User: The target is a calcineurin-like phosphoesterase domain-containing protein from Caudoviricetes.

Target sequence: MRLQFGAKLNPDVNYFITSDLHFFHTNIMKFRPETRPWADCNEMTEALIAHWNSIVGEDDVVFHLGDFSFAGMEKTQAVLDRLNGHIVWVMGNHDKTVRNQLKSPNKFEYLEVTYNKIKICMFHYAMRVWNMQHHGSIHFYGHSHGSLEGTGRSMDVGYDAHGRILPLDWAVKRMQKIQDIETEDHH

Starting minibinder: MRKYFKNAKELFDYLPIIRKKLEEMGKDPSKYVYKGQIDLDDDDEDSEIYLESTSPDVIAIFKQ

A model of the two together, with the target as the first chain:
């Protein structure tokens, strides 16, 4: 199934962004009980799939910024087969199964995406400085599970930072509001 | 090296072609990742759409 981009080609496509879903990572429920209030990995898997499919349609696109699964390829593929939509992957250093075994060709080390004329720099780790930062570009990252607050127009988009998968439009609009509120940062 | 595209669709349509060419070279395509730039607005006016790689295998494919 081919990805379709642009409002003219498929106006019904919605865009989402998330990170660090940590499928099959039992200990994450200990570390993040507030966003992962489940008894075991089977319950977590079912809850995460249900959440994803409740908002992501079959033709929609999800940007996932790393650390998707802690299991091998068989278990990981079984989850992927149940998820709606299409995934564009931005890789983390500890994303072994997706990085090394997933056959999907949509895998990026680093990705820049323009959305509504705004440039978005997508990387697994928080960047202190990113491309076009002083021209209003946005940086989305993961890895930190909500423990690393963004600077300027940057934000952790990971599941544990928000308790949900984010509409891309919502995330972008939230970042645009920061410029209306903040004064010039030090440098 | 960068390979430029007209739009995001052409970039994402090209990725399976790289996969096939890497397989023909005896390589495992699952082990390759890229840097990229795309535009979701379907607006070619000021956007540069590209894939970037430093892999000699991928660079050879870009030059075809």
């Amino acid at each position: 199934m081919r990805l379709q981009f642009g409002a003219k080609l498929n106006p019904d496509v919605n865009y989402f962004i998330t990170s660090d879903l940590h499928f099959f990572h039992t200990n994450i429920m200990k570390f993040r009980p507030e966003t992962r209030p489940w008894a075991d990995c089977n319950e977590m898997t079912e809850a995460l799939i249900a959440h994803w499919n409740s908002i992501v349609g079959e033709d929609d696109v999800v940007f996932h910024l790393g650390d998707f699964s802690f299991a091998g390829m068989e278990k990981t593929q079984a989850v992927l087969d149940r998820l709606n939509g299409h995934i564009v992957w931005v890789m983390g250093n500890h994303d072994k199964t997706v990085r090394n075994q997933l056959k999907s060709p949509n895998k990026f080390e680093y990705l820049e995406v323009t959305y509504n004329k705004i440039k978005i720099c997508m990387f697994h780790y928080a960047m202190r400085v990113w491309n076009m930062q002083h021209h209003g570009s946005i940086h989305f990252y993961g890895h930190s599970h909500g423990s690393l607050e963004g600077t300027g127009r940057s934000m952790d988009v990971g599941y544990d930072a928000h308790g949900r998968i984010l509409p891309l439009d919502w995330a972008v609009k939230r970042m645009q509001k920061i410029q209306d509120i903040e004064t010039e940062d030090h440098h | 090296m960068r390979k430029y595209f007209k739009n995001a669709k052409e970039l994402f349509d090209y990725l399976p072609i790289i996969r096939k060419k890497l397989e023909e070279m005896g390589k495992d395509p699952s082990k390759y990742v890229y840097k990229g730039q795309i535009d979701l607005d379907d607006d070619d006016e000021d956007s540069e759409i590209y894939l970037e790689s430093t892999s000699p295998d991928v660079i050879a494919i870009f030059k075809q």

All structures and binding outcomes here are predicted by a model rather than measured.

How does a candidate with the binder replacements R19E, V33Q and D42A look for binding?

Advisor: Poor; predicted binding deteriorates, so the start remains the incumbent. In the binder's first helix, R19 hydrogen-bonds to the backbone of target K103, which E19 hardly reaches. Loop residue Q33 gains a hydrogen bond to target R99 but gives up valine's packing against F108 and E109. Either loss could matter, while binder position 42 stays peripheral.

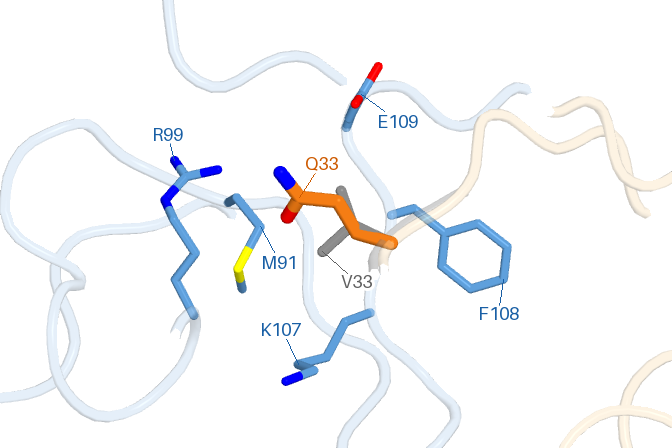
V33Q beside target M91, R99 and F108, with the old side chain gray, the new one orange and target residues blue. The close-ups each come from a single predicted structure, whose polar contacts are dashed; only those that persist from model to model count as bonds in the text.

User: Would the R19W, Q37S, S47A candidate outcompete the incumbent for the target?

Advisor: Yes, it is predicted to, and it becomes the incumbent. Binder W19 lies against target K103, S104 and P105. Trading a positive charge near a lysine for a broad ring plausibly helps, though its contribution isn't isolated. Binder S37, on the second strand, loses glutamine's hydrogen bond to target K119, and binder A47 only grazes target T114.

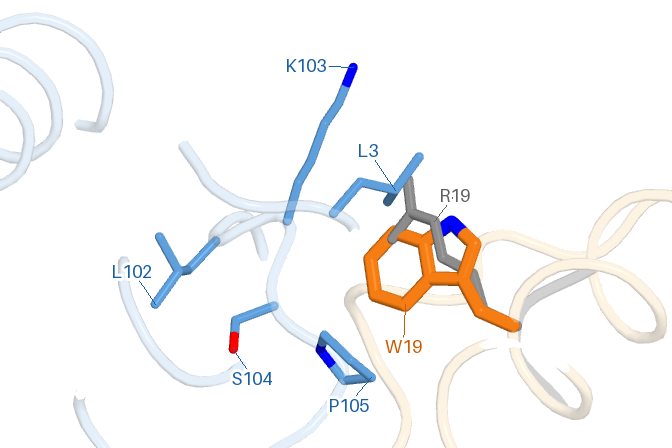
R19W with target K103, S104 and P105.

User: Will the target be bound less tightly after K31R, D41E and D43L?

Advisor: Yes, far less tightly in the prediction. In the incumbent's loops, K31 rests against target N100, D41 hydrogen-bonds to the backbone of target N116, and D43 skims target K117. The candidate cannot be placed reliably, so contacts don't reveal the cause.

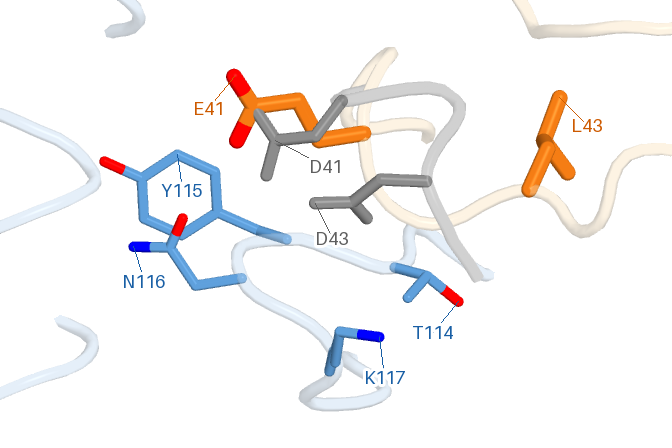
D41E and D43L overlaid on the incumbent's pose, near target N116 and K117.

User: Say whether combining S30V, V33T and D41N raises binding.

Advisor: It doesn't; predicted binding is about flat, and the incumbent stays. Binder V30 trades serine's hydrogen bond to the target N100 backbone for wider packing from N100 to K103. Binder T33 adds a hydrogen bond to target E109, and binder N41 bonds to the side chain of target N116 instead of its backbone. Gains and losses may cancel.

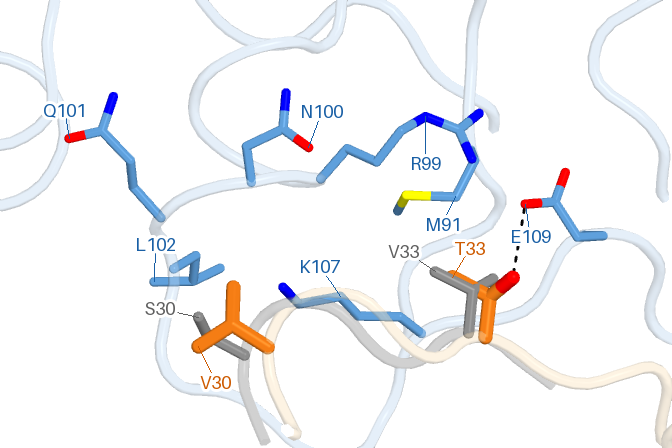
S30V and V33T with target N100, Q101, K107 and E109.

User: Is binding preserved in the D28N, Y34F, D42P candidate?

Advisor: No, it's predicted to be reduced. Binder F34 keeps tyrosine's backbone pairing with target K107 and E109 and its packing against F108. The binder's loop residues N28 and P42 make only glancing contact. Binder V33 slips away from target E109, but the contacts offer no clear explanation.

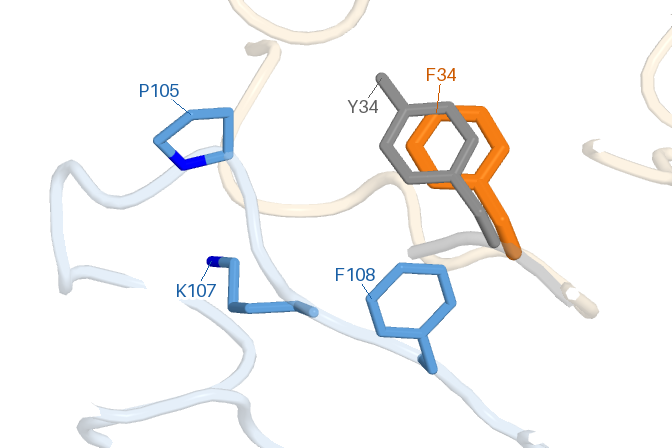
Y34F with target P105, K107 and F108.

User: Classify the effect of A8P, P16E and W19F on interface affinity: enhancing, neutral, or detrimental?

Advisor: Strongly detrimental, as modelled. All lie in the binder's first helix. P8 gains packing against target F5, and E16 against target P105, but the smaller F19 ring no longer covers target S104. Reduced coverage may hurt, and the new proline could strain the helix.

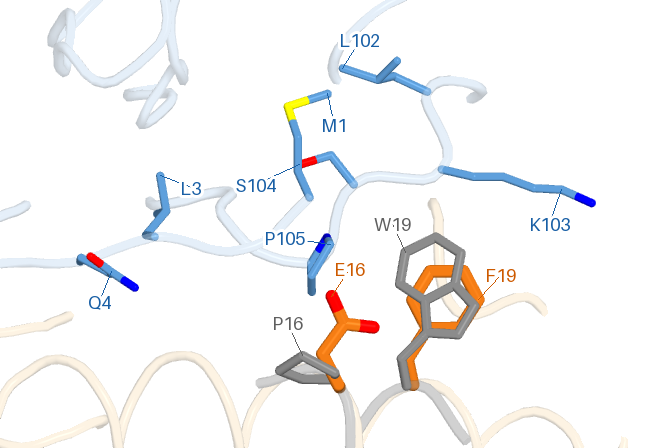
W19F and P16E with target K103, S104 and P105.

User: How do A8G, L15V and K35E look for binding?

Advisor: Very poor; predicted binding deteriorates sharply. Binder L15 spans target P105 and N106, whereas the shorter valine reaches only P105. Binder E35 gains contact with target Y110, but binder F12, I38 and L51 lose hydrophobic contacts. Glycine and valine both favor helices less than the residues they replace, which might explain the wider loosening.

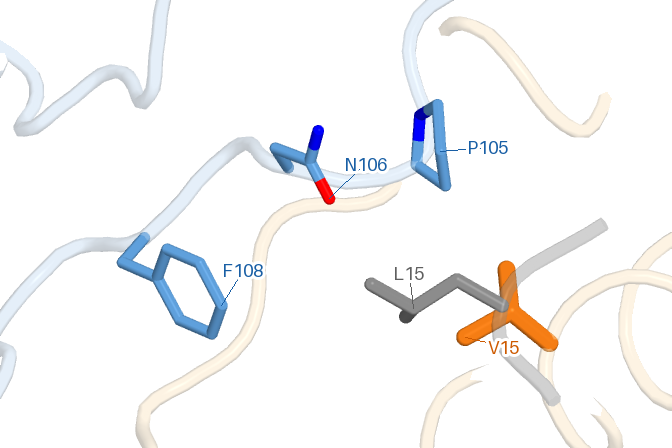
L15V with target P105, N106 and F108.

User: Would the W19F, S37V, A47S candidate outcompete the incumbent?

Advisor: No, it is expected to lose by a wide margin, and it has no dependable bound arrangement. The incumbent's S37 and A47 scarcely meet the target, while its W19 covers target K103 to P105. That makes the smaller ring a suspect, without clearing the other replacements.

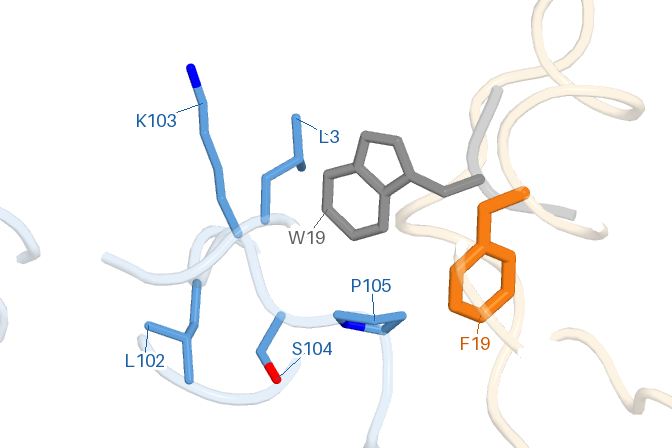
W19F overlaid on the incumbent's pose, near target K103, S104 and P105.

User: Will the target be bound less tightly after V33T, D41N and K63N?

Advisor: No, more tightly by prediction, making this the new incumbent. Binder T33, similar in shape to valine, keeps packing against target M91, K107 and E109, loses F108, and adds a hydrogen bond to E109. Binder N41 bonds to both backbone and side chain of target N116; its amide can donate hydrogen bonds as well as accept them. Binder position 63, in the second helix, has no lasting contact before or after. V33T and D41N gave no gain alongside S30V, so either S30V offsets them or K63N helps indirectly.

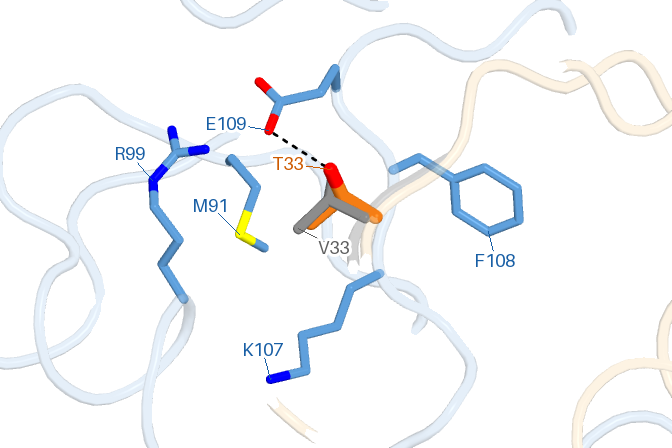
V33T with target M91, K107 and E109.

User: Say whether combining P16E, M25R and S30A raises binding.

Advisor: It doesn't; computed binding is essentially flat, so the incumbent stays. Binder A30 loses the hydrogen bond to target N100 but keeps packing against Q101 and its backbone bond to K107, suggesting the serine hydroxyl is dispensable. In the binder's helix, E16 only brushes target P105, and R25 makes no stable contact.

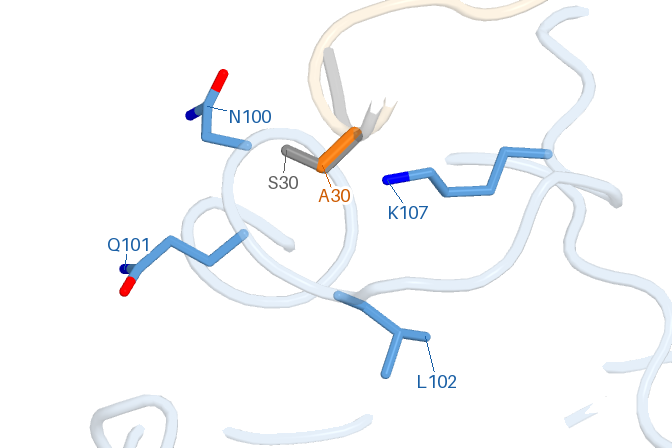
S30A with target N100, Q101 and K107.

User: Is binding preserved in the K9Q, S30I, L40W candidate?

Advisor: No, it's greatly reduced in the model. Binder L40 nestles among target Y15, F63, V113 and Y115. Tryptophan additionally reaches target F5, V61 and V88, but binder I38 loses target F63 and binder L51 loses target F108. The bulky ring may displace its neighbors. Binder I30 also trades a hydrogen bond for packing, while Q9 stays marginal.

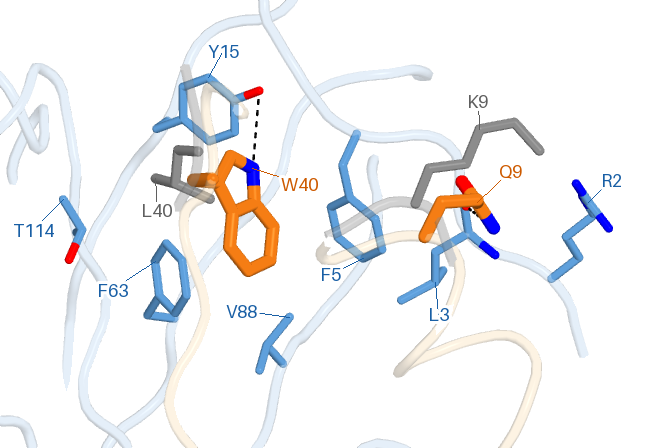
L40W and K9Q with target F5, Y15, F63 and V88.

User: Classify the effect of F12E, W19Y and Y34F on affinity: enhancing, neutral, or detrimental?

Advisor: Detrimental, by prediction. Binder F12 sits against a largely hydrophobic patch including target F5, V88 and F108. Glutamate hydrogen-bonds to the target backbone at F5 and G6 but abandons V88, N106 and F108, and its charge probably suits that patch poorly. Binder Y19 also loses target S104, while binder F34 keeps tyrosine's contacts.

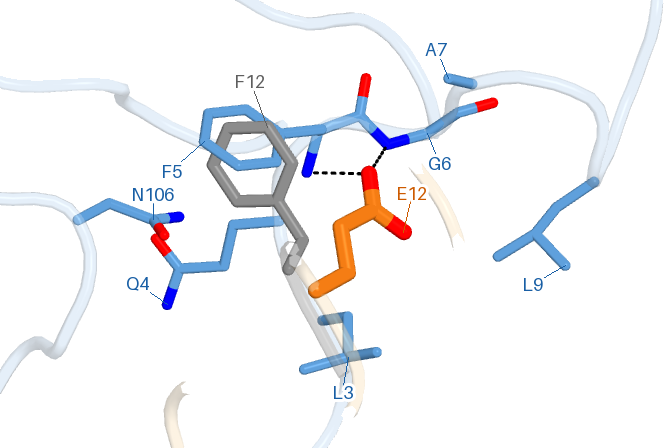
F12E with target L3, F5, G6 and N106.

User: How do D39P, L40P and D43S look for binding?

Advisor: Very poor; predicted binding falls steeply, with no trustworthy placement. The incumbent's D39 rests against target T114, its L40 pairs with that residue's backbone, and its D43 is peripheral. Proline lacks an amide hydrogen and restricts the backbone, so consecutive prolines plausibly disrupt this pairing.

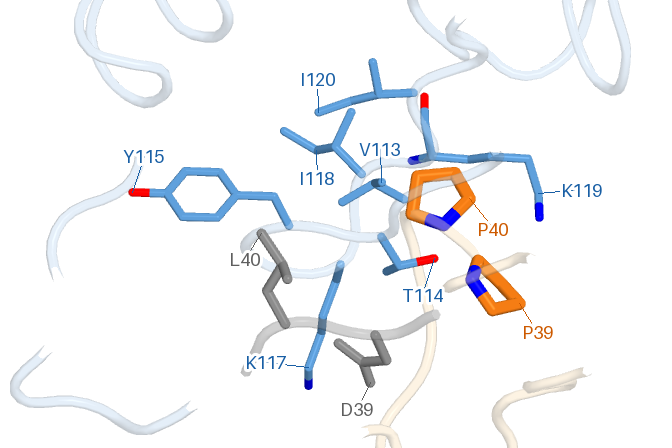
L40P and D39P overlaid on the incumbent's pose, near target V113, T114 and Y115.

User: Would the K9R, S30A, L40K candidate outcompete the incumbent?

Advisor: No, it is predicted to lose heavily, and its position on the target is uncertain. Binder K9 hardly contacts the target, and S30A appeared in a neutral candidate. Suspicion therefore falls on L40K, which would put a charge among target Y15, F63, V113 and Y115.

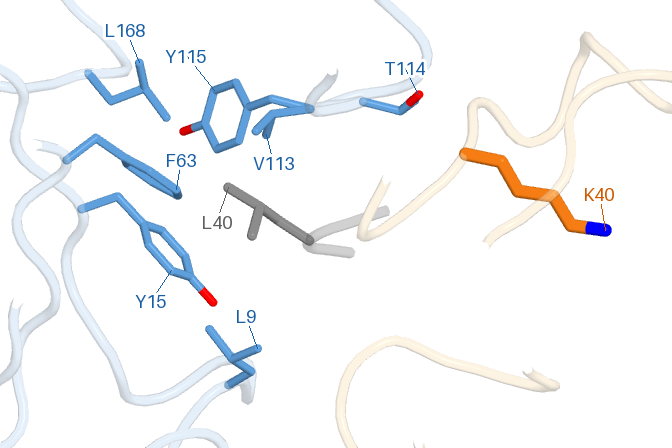
L40K overlaid on the incumbent's pose, near target Y15, F63, V113 and Y115.

User: Will the target be bound less tightly after F12I, L15V and W19Y?

Advisor: Yes, much less tightly, as modelled. Binder I12 touches target L3 and F5 but misses V88, N106 and F108. Binder V15 loses target N106, and binder Y19 gains a bond to the target S104 backbone while leaving P105. Shrinking this helix face seems to leave the patch underfilled, even with hydrophobic replacements.

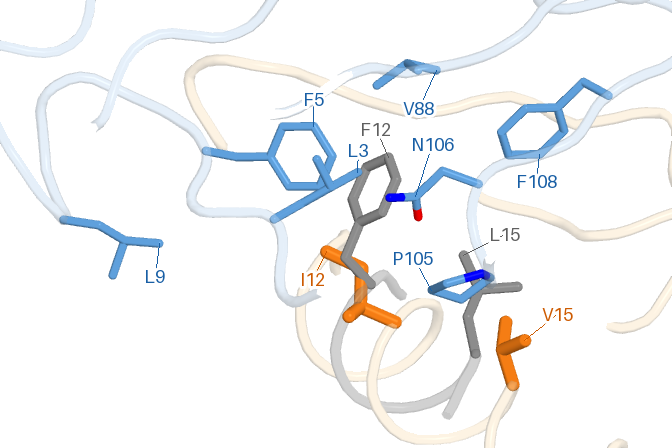
F12I and L15V with target F5, V88, N106 and F108.

User: Say whether combining W19F, Y34F and N41D raises binding.

Advisor: It doesn't; it lowers predicted binding. Binder F19 and F34 keep their predecessors' contact partners here. Binder D41 retains the bond to the target N116 backbone but loses the side-chain bond and packing. That fits a preference for asparagine, although the altered rings may also contribute.

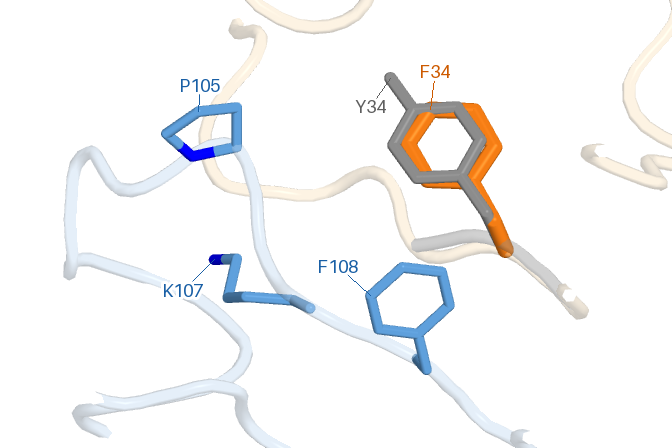
Y34F beside target P105, K107 and F108.

User: Which design is best overall?

Advisor: The incumbent carrying R19W, V33T, Q37S, D41N, S47A and K63N. It is predicted to bind far better than the start, with a confidently modelled interface.

Final sequence: MRKYFKNAKELFDYLPIIWKKLEEMGKDPSKYTYKGSIDLNDDDEDAEIYLESTSPDVIAIFNQ

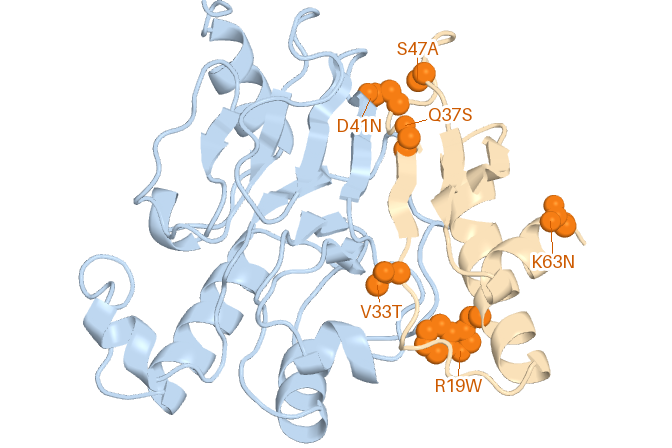
The whole final complex, with the target pale blue, the binder pale orange and side chains that differ from the start as orange spheres.

User: What does this target want from a binder?

Advisor: The predictions favor backbone pairing from binder Y34, G36, I38 and L40 to the target stretch from K107 to T114. Medium-sized hydrophobic side chains at binder positions 38 and 40 suit the area around target F63 and V113. On the binder's helix, they favor aromatic F12 against target F5, V88 and F108, leucine at 15 against target P105 and N106, and broad W19 across target K103 to P105. At the edges, neutral polar T33 and N41 on the binder supply hydrogen bonds to target E109 and N116, while binder position 30 appears more tolerant.

They disfavor charge at binder positions 12 and 40, tryptophan at 40, prolines at 39 and 40, and smaller side chains at 12, 15 and 19. Tyrosine at 34 looks worth keeping, since every candidate with Y34F fares worse. Because the replacements come in groups, each single-position preference remains an inference.